Editing an antibody against a snake cystatin

The binder covers a mixed surface on a cystatin from Colubroidea snakes. An acidic helix lies beside a small sheet, and loops carrying proline and tryptophan extend the patch. The binder is an antibody Fv, with residues numbered sequentially along each chain.

Target: IPGGLSPRDVTDPDVQEAAAFAVEKYNAGSKNDYYFKERRVVEAQSQVVSGVKYYLMMELLKTTCKKTVGRPKGYQEIQNCNLPPENQQEEITCRFEVWSRPWLPSTSLTK

Starting antibody: VH: QVQLVQSGAEVRKPGASVKVSCKASGDDFKIYGYSWVRQAPGQGLEWMGSIYLIIGTAAYAQKFQGRVTITADESTSTAYMELSSLRSEDTAIYYCARLGRLSRAFRSWGKGTLVTVSS VL: DIQMTQSPSTLSASIGDRVTITCRASEGIEDGLAWYQQKPGKAPKLLIYKADYLQSGAPSRFSGSGSGTDFTLTISSLQPDDFATYYCQQTYTLPFTFGGGTKLEIK

Modelled complex:
Amino acid sequence: IPGGLSPRDVTDPDVQEAAAFAVEKYNAGSKNDYYFKERRVVEAQSQVVSGVKYYLMMELLKTTCKKTVGRPKGYQEIQNCNLPPENQQEEITCRFEVWSRPWLPSTSLTK
Amino acid sequence: QVQLVQSGAEVRKPGASVKVSCKASGDDFKIYGYSWVRQAPGQGLEWMGSIYLIIGTAAYAQKFQGRVTITADESTSTAYMELSSLRSEDTAIYYCARLGRLSRAFRSWGKGTLVTVSS
Amino acid sequence: DIQMTQSPSTLSASIGDRVTITCRASEGIEDGLAWYQQKPGKAPKLLIYKADYLQSGAPSRFSGSGSGTDFTLTISSLQPDDFATYYCQQTYTLPFTFGGGTKLEIK
């Protein structure tokens, strides 16, 4: 049932949705006091398994939005966060695996 | 980005069946789910069922269980909905839609197929 | 089945107004909610998914909020093109269900 890896256009709406999910989960699991937002998806691949796995390489930028107690910010709120001046910006590159099984009630981040 | 092209309007008598097609343009037909949603004149939207091609199964709303069959043909990239034992209240526009992969929202919609059931 | 209750059923507003439409689920649906715009004679068009994600190509004046059972769609400054009927839909579990719709009329 597992298929080979297929390159994906980073502008594909399904890739964009997987990237948004990855950003939310990255921030939820991160110990950093500040939200990191998506700068861009560098590369995307997919694989047919029991569902579809997306393999994303993404660049994230540290924002000026501080995490607070209460409801975490969603992707759109995170993307609206301001960045520090260009010479103070912090960028990280991360790899994510997002497993889409739309017949199930939830999506999984496997890395 | 995907275009969903539906078959043309149909007129049927009560008791008959109708089968509406929905051809998807673009790649990777098999990895998506496809849904059928209907709208009677002046009414809201009503989900009828969905097919998830990777697992080869369809799910149906209870109201339509036993009367609706949703299938797909991978070789033609076409989804189908067949509704049997038609009644006048089945007169509606029938839409096909492709689901988003993580959100399960209906991201792309066909233009709809009018099915009229009259005696 | 999860019932989706949408209010108001009809709303009249002027160009430039801030408009809010609400949707309540009969059970918790987390963030599994979508908003659609439908103009007469046309198919519905996705505006918002997962409660607050703006669909690509949708105008930025549209926003969604909420989680659990109570959700809102907001239009920050109403434009003439926004005359339409709006539907919410829970995407959390089968069977998928829609709200009854809100017809937005521009004065």
């Amino acid at each position: 049932i597992p298929g080979g890896l297929s390159p994906r256009d980073v502008t594909d709406p399904d890739v964009q949705e997987a990237a948004a999910f990855a950003v939310e989960k990255y921030n939820a699991g991160s110990k950093n006091d500040y939200y990191f937002k998506e700068r861009r998806v560098v590369e995307a691949q997919s694989q047919v398994v029991s569902g579809v796995k997306y393999y994303l390489m993404m660049e994230l930028l540290k924002t000026t939005c501080k995490k607070t107690v209460g409801r975490p910010k969603g992707y759109q709120e995170i993307q609206n966060c301001n960045l520090p001046p260009e010479n103070q910006q912090e960028e990280i590159t991360c790899r994510f695996e997002v497993w889409s099984r739309p017949w199930l009630p939830s999506t999984s981040l496997t890395k | 980005q995907v275009q969903l092209v539906q078959s043309g309007a149909e007129v049927r008598k009560p008791g008959a069946s109708v089968k509406v097609s929905c051809k998807a343009s673009g790649d990777d037909f098999k990895i998506y789910g496809y849904s059928w949603v209907r709208q009677a004149p002046g009414q809201g939207l009503e989900w009828m069922g969905s097919i998830y091609l990777i697992i080869g199964t369809a799910a149906y709303a209870q109201k339509f269980q036993g009367r609706v069959t949703i299938t797909a043909d991978e070789s033609t990239s076409t989804a189908y909905m067949e509704l049997s034992s038609l009644r006048s209240e089945d007169t509606a526009i029938y839409y096909c839609a492709r689901l988003g992969r993580l959100s399960r929202a209906f991201r792309s919609w066909g233009k709809g197929t009018l099915v009229t059931v009259s005696s | 089945d999860i019932q989706m209750t949408q209010s108001p059923s009809t709303l009249s507003a002027s160009i430039g107004d801030r408009v809010t439409i609400t949707c309540r689920a009969s059970e918790g649906i987390e963030d599994g909610l979508a908003w659609y715009q439908q103009k007469p004679g046309k198919a519905p068009k996705l505006l918002i998914y997962k409660a607050d994600y703006l669909q690509s190509g949708a105008p930025s004046r549209f926003s969604g909020s909420g989680s659990g059972t109570d959700f809102t769609l907001t239009i920050s400054s109403l434009q003439p093109d926004d005359f339409a009927t709006y539907y919410c839909q829970q995407t959390y579990t089968l069977p998928f269900t829609f709200g009854g719709g809100t017809k937005l009329e521009i004065k």

All complexes here are computer models, and every outcome is a prediction drawn from them rather than a measurement. Each mutant is built on the template, the leading design at that point, and compared with it.

The first mutant combines heavy-chain Y52→R, I55→L and S103→G with light-chain Y53→N, and is predicted to be damaging. In the template, heavy-chain Y52 and I55 rest against target W103, heavy-chain S103 hydrogen-bonds to target E17, and light-chain Y53 to target E24. The mutant cannot be placed reliably, so its contacts are unknown and no edit can be singled out.

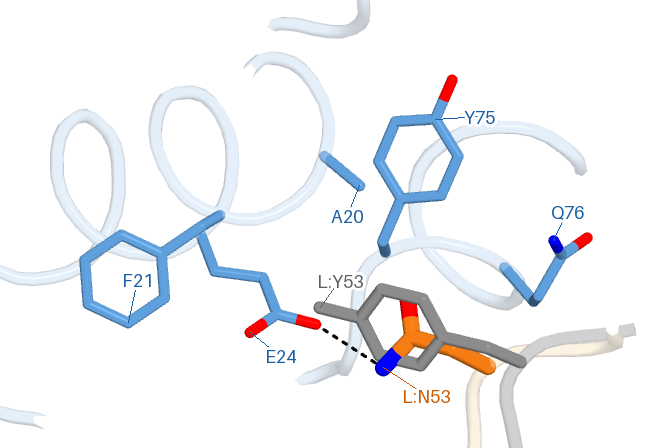
Light-chain Y53→N near target A20, E24 and Y75, with the old side chain gray, the new one orange and target residues blue. Here and below, any dashes link polar atoms that lie close in one sampled model; the description keeps to bonds found in a majority of the models.

Heavy-chain I54→F, L102→D, R104→I and R107→M together are predicted to be damaging. Again the model finds no dependable binding position. The edits remove the R107 salt bridge to target E17 and put a negative charge where L102 lay against target E17, A18 and F21. Either could plausibly hurt.

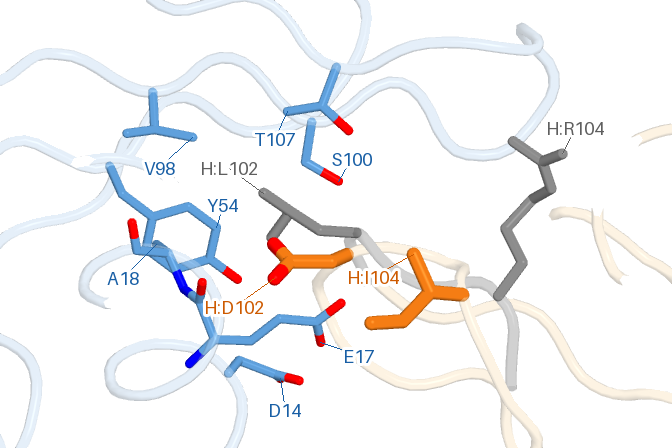
Heavy-chain L102→D and R104→I, overlaid on the template's pose near target E17, A18 and S100.

Heavy-chain R101→M, in CDR-H3, is predicted to be advantageous. Methionine keeps arginine's contacts with target D14, V52 and S100, reaches target Y54 and P102, and adds a backbone hydrogen bond to D14. Although heavy-chain Y32 and L102 lose some contact with the helix, an uncharged, flexible chain seems to suit this partly nonpolar spot. This mutant becomes the template.

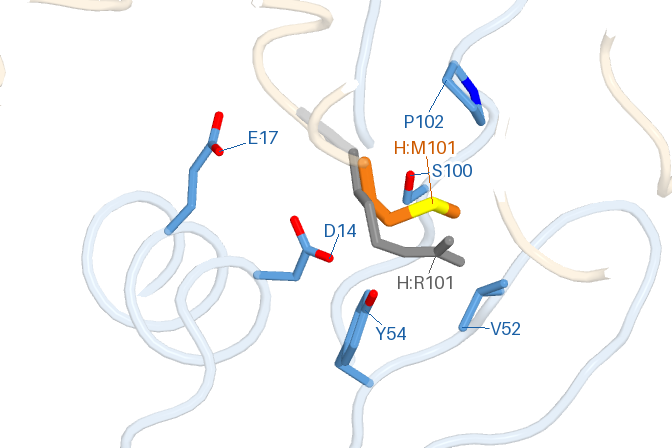
Heavy-chain R101→M among target D14, V52, Y54 and P102.

Light-chain L54→E is predicted to be tolerated, with no real change. Both side chains only graze target Q76, so the new charge probably has little to act on. The template stays.

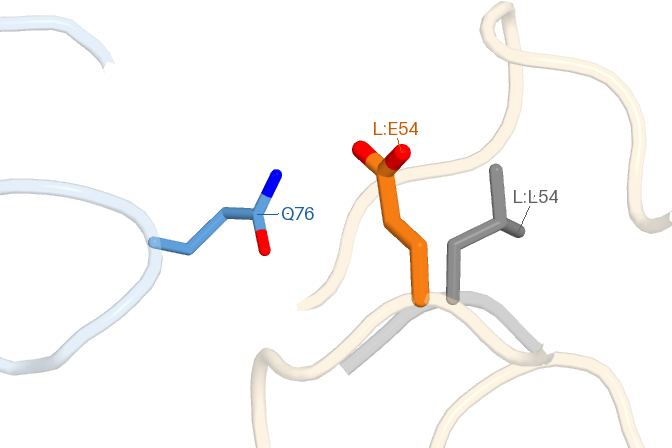
Light-chain L54→E beside target Q76.

For heavy-chain I31→T with L102→N, the prediction is damaging. Threonine largely gives up isoleucine's contact with target V52. Asparagine hydrogen-bonds to target E17 and T107 but loses leucine's packing against A18, F21 and S100, and the salt bridge from heavy-chain D28 to target R8 disappears. Polar bonds appear not to repay the lost nonpolar contact.

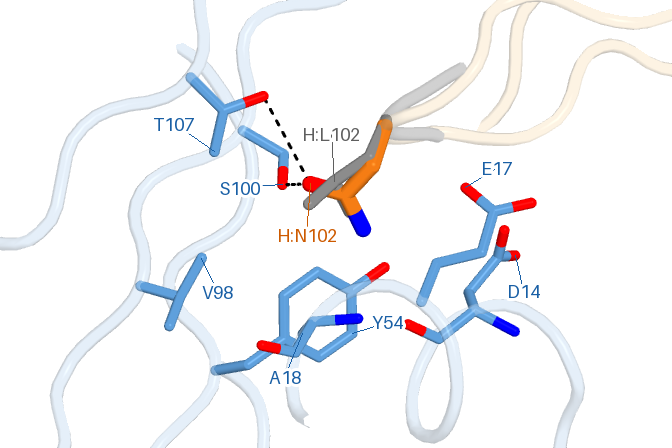
Heavy-chain L102→N near target E17, A18, S100 and T107.

Heavy-chain I55→W, in CDR-H2, is predicted to be damaging. Tryptophan still meets target W103 and also reaches S50, but heavy-chain I54 loses W103 and heavy-chain M101 loses target P102. The large ring may displace its neighbors.

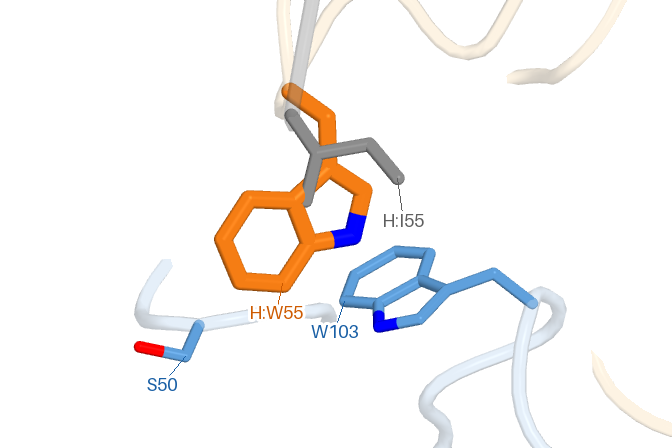
Heavy-chain I55→W beside target S50 and W103.

Light-chain Y53→P, in CDR-L2, is predicted to be advantageous. Proline keeps tyrosine's contact with target Y75 while giving up A20 and the hydrogen bond to E24. The gains lie elsewhere: heavy-chain L102 recovers its backbone bond to target E17 and reaches target Y54, and heavy-chain R107 presses against E17. Removing the large ring may let CDR-H3 settle. The edit joins the template.

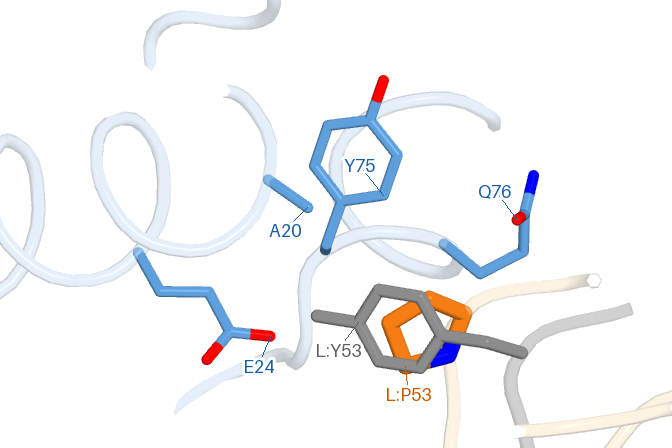
Light-chain Y53→P near target A20, E24 and Y75.

With light-chain D52→T, the predicted effect is damaging. Aspartate sits near the like charges of target E24 and E77, yet it hydrogen-bonds to the target backbone from Y75 to E77. Threonine only brushes Q76. Those bonds apparently outweigh the repulsion.

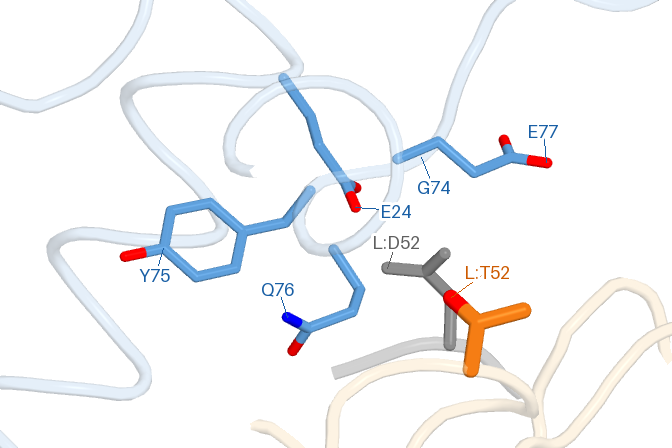
Light-chain D52→T beside target E24 and the loop from G74 to E77.

Pairing heavy-chain Y52→F with I55→P is predicted to be advantageous. As before, position 52 lies against target P102 and W103, and position 55 against W103. Heavy-chain Y32 gains a hydrogen bond to target D14, while heavy-chain R104 loses one to the P102 backbone. These contacts do not clearly explain the gain. Both edits carry forward.

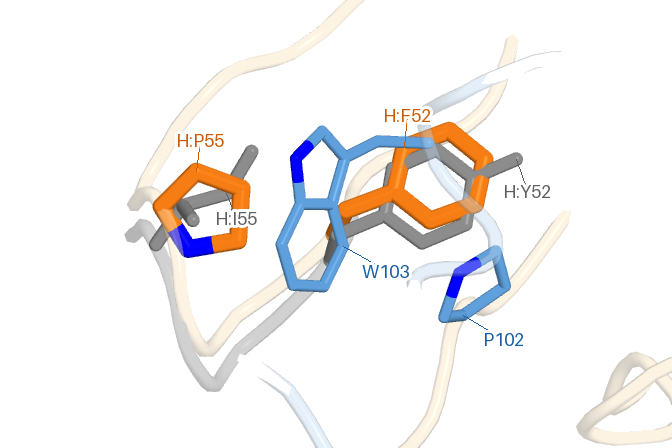
Heavy-chain Y52→F and I55→P against target P102 and W103.

Heavy-chain G100→I, L102→F and R104→M with light-chain Y49→S are predicted to be severely damaging. Isoleucine presses against target P13, D14 and E17 where glycine made little contact, and methionine loses arginine's hydrogen bonds to the backbone of target L104 and P105. Serine bonds to E17, but phenylalanine lacks leucine's backbone bond to it. The antibody shifts, parting heavy-chain D28 from target R8 and heavy-chain F52 from target W103. Crowding at the helix is one possible cause.

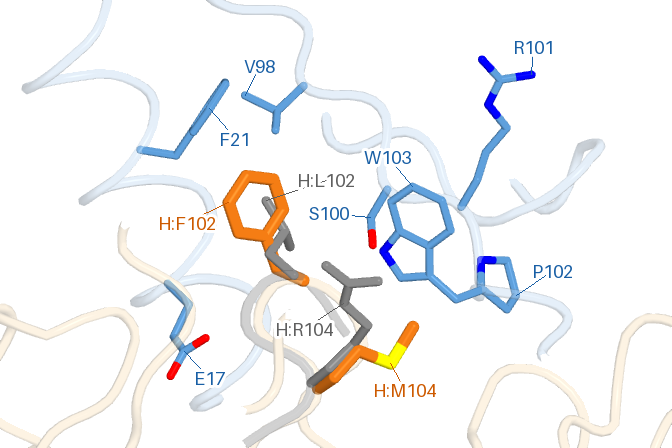
Heavy-chain L102→F and R104→M near target E17, F21, S100 and P102.

Heavy-chain G100→A and L102→F with light-chain P53→S and L94→F are predicted to be advantageous. Alanine, like glycine, hardly meets the helix. Heavy-chain F102 now keeps the backbone bond to target E17 and fits among target A18, Y54, V98, W99 and S100. Serine trades target Y75 for a hydrogen bond to Q76. Light-chain F94, where leucine had no steady contact, lies against target W103 and P105 and forms a backbone bond with P105. Light-chain K50 also gains a salt bridge to target E24. Credit cannot be divided among the edits, and all enter the template.

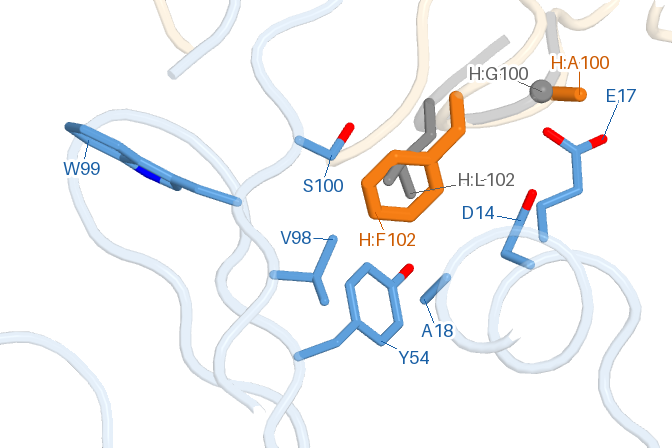
Heavy-chain L102→F and G100→A among target D14, E17, A18, Y54 and W99.

Heavy-chain Y32→H is predicted to be tolerated, leaving things much as they were. Either ring makes only glancing contact with target D14, and the template keeps tyrosine.

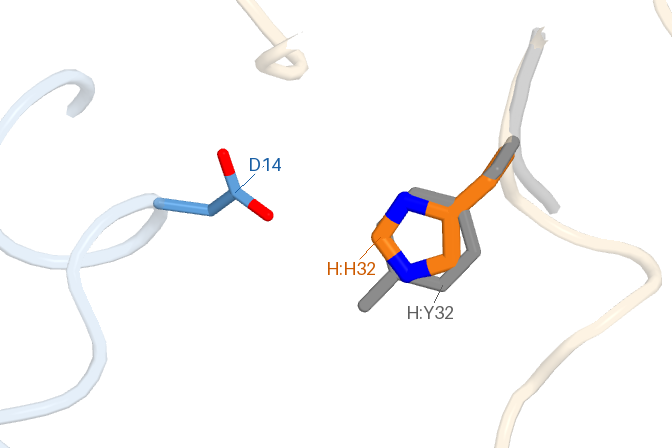
Heavy-chain Y32→H beside target D14.

Together, heavy-chain I31→L and S103→N are predicted to be severely damaging. Leucine still touches target V52, and asparagine still hydrogen-bonds to target E17. However, heavy-chain positions 101 to 103 lose their backbone bonds to target D14 and E17. The longer side chain at 103 may hold the loop off the helix, though it is not tested alone.

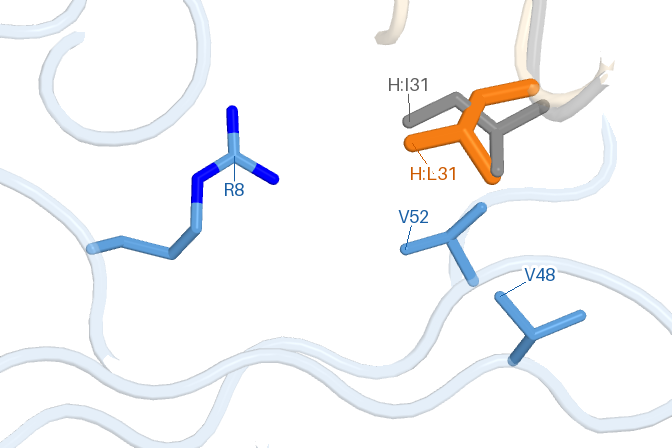
Heavy-chain I31→L near target R8, V48 and V52.

The mutant with heavy-chain M101→Q and light-chain D52→S is predicted to be damaging. Glutamine keeps methionine's backbone bonds and adds a hydrogen bond to target S100, but swaps contact with target V52 for Y54. Serine loosens aspartate's contact with target Q76. Either change could be responsible.

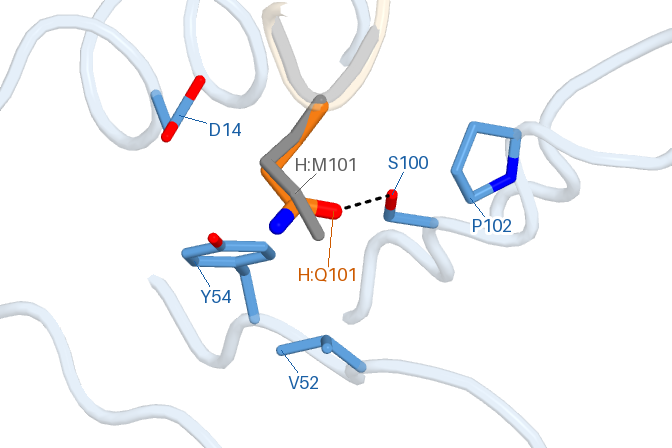
Heavy-chain M101→Q among target D14, V52, Y54 and S100.

Heavy-chain P55→S is predicted to be tolerated, with neither clear gain nor loss. Serine touches target W103 as proline does, suggesting that the proline ring is not essential. The template is unchanged.

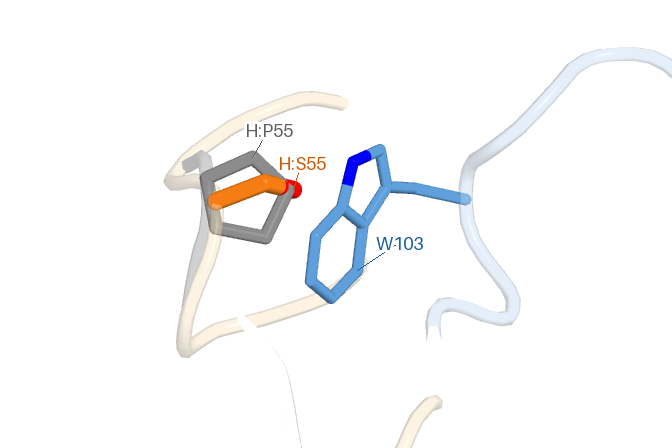
Heavy-chain P55→S beside target W103.

For heavy-chain F52→M, the prediction is damaging. Methionine keeps target P102 but loses W103, as does neighboring heavy-chain I54. A flat aromatic ring probably supports this tryptophan better than a flexible chain can.

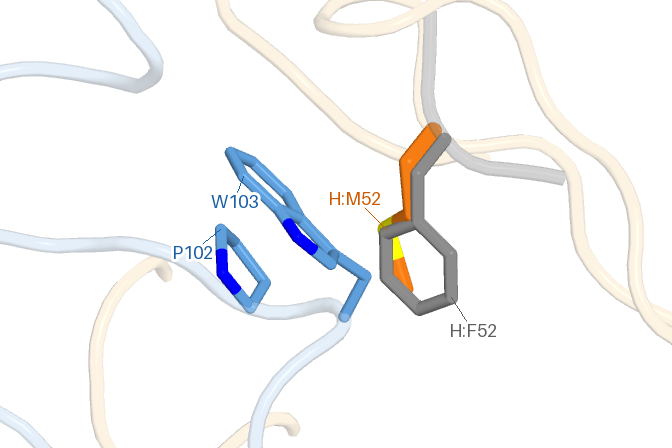
Heavy-chain F52→M near target P102 and W103.

Heavy-chain F102→Y is predicted to be damaging. Tyrosine leaves the pocket between helix and sheet for target F21 and T110, losing the backbone bond to E17. The salt bridge from light-chain K50 to target E24 also breaks. The pocket seems unable to accommodate the added hydroxyl.

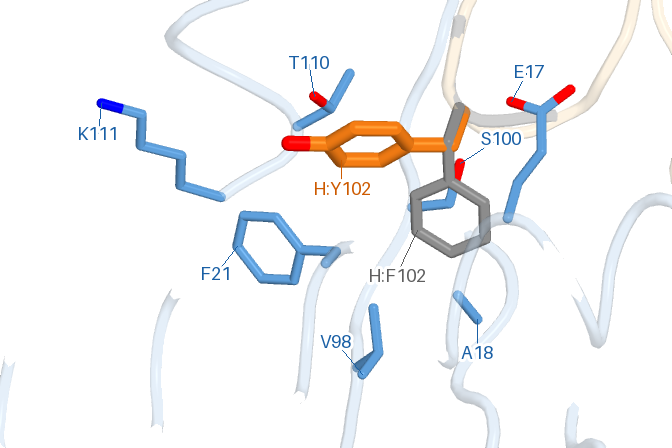
Heavy-chain F102→Y near target E17, A18, F21, V98 and T110.

Heavy-chain A100→Y with light-chain S53→G is predicted to be damaging. Tyrosine leans on target E17, which alanine only skimmed, and glycine loses serine's hydrogen bond to target Q76. Salt bridges from heavy-chain R107 to target E17 and from heavy-chain D28 to target R8 vanish. As with isoleucine, bulk at position 100 may crowd the helix, though other edits accompany it each time.

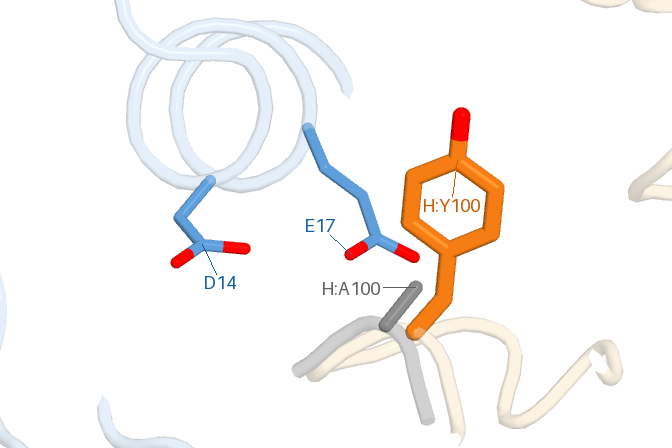
Heavy-chain A100→Y beside target D14 and E17.

The best design overall carries heavy-chain Y52→F, I55→P, G100→A, R101→M and L102→F with light-chain Y53→S and L94→F. It is predicted to bind far better than the starting antibody, and its interface is modeled with confidence.

Final antibody: VH: QVQLVQSGAEVRKPGASVKVSCKASGDDFKIYGYSWVRQAPGQGLEWMGSIFLIPGTAAYAQKFQGRVTITADESTSTAYMELSSLRSEDTAIYYCARLAMFSRAFRSWGKGTLVTVSS VL: DIQMTQSPSTLSASIGDRVTITCRASEGIEDGLAWYQQKPGKAPKLLIYKADSLQSGAPSRFSGSGSGTDFTLTISSLQPDDFATYYCQQTYTFPFTFGGGTKLEIK

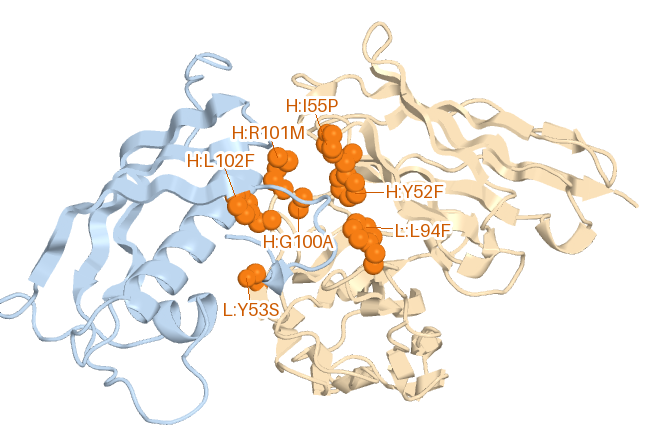
The final complex, with the target pale blue, the binder pale orange and side chains that differ from the start as orange spheres.

On this target, the predictions favor an interface centered on CDR-H3. They prefer methionine at heavy-chain 101, against target V52, and phenylalanine at heavy-chain 102, between helix and sheet. The leading designs keep a small residue at heavy-chain 100, S103 and R107 facing the acidic helix, and R104 bonded to the target's loop backbone.

Around target P102, W103 and P105, the favored arrangement has an aromatic ring at heavy-chain 52, proline or serine at heavy-chain 55, and phenylalanine at light-chain 94, though that last edit is never isolated. At the edges, it retains heavy-chain D28 for target R8, heavy-chain I31 for target V52, light-chain K50 for target E24, and light-chain D52 and S53 by target Q76.

The predictions argue against bulk at heavy-chain 55 and probably 100, polar groups at heavy-chain 102, and removing light-chain D52 merely because acidic residues lie nearby. They give little weight to an added contact when it costs the backbone bonds and salt bridges already in place.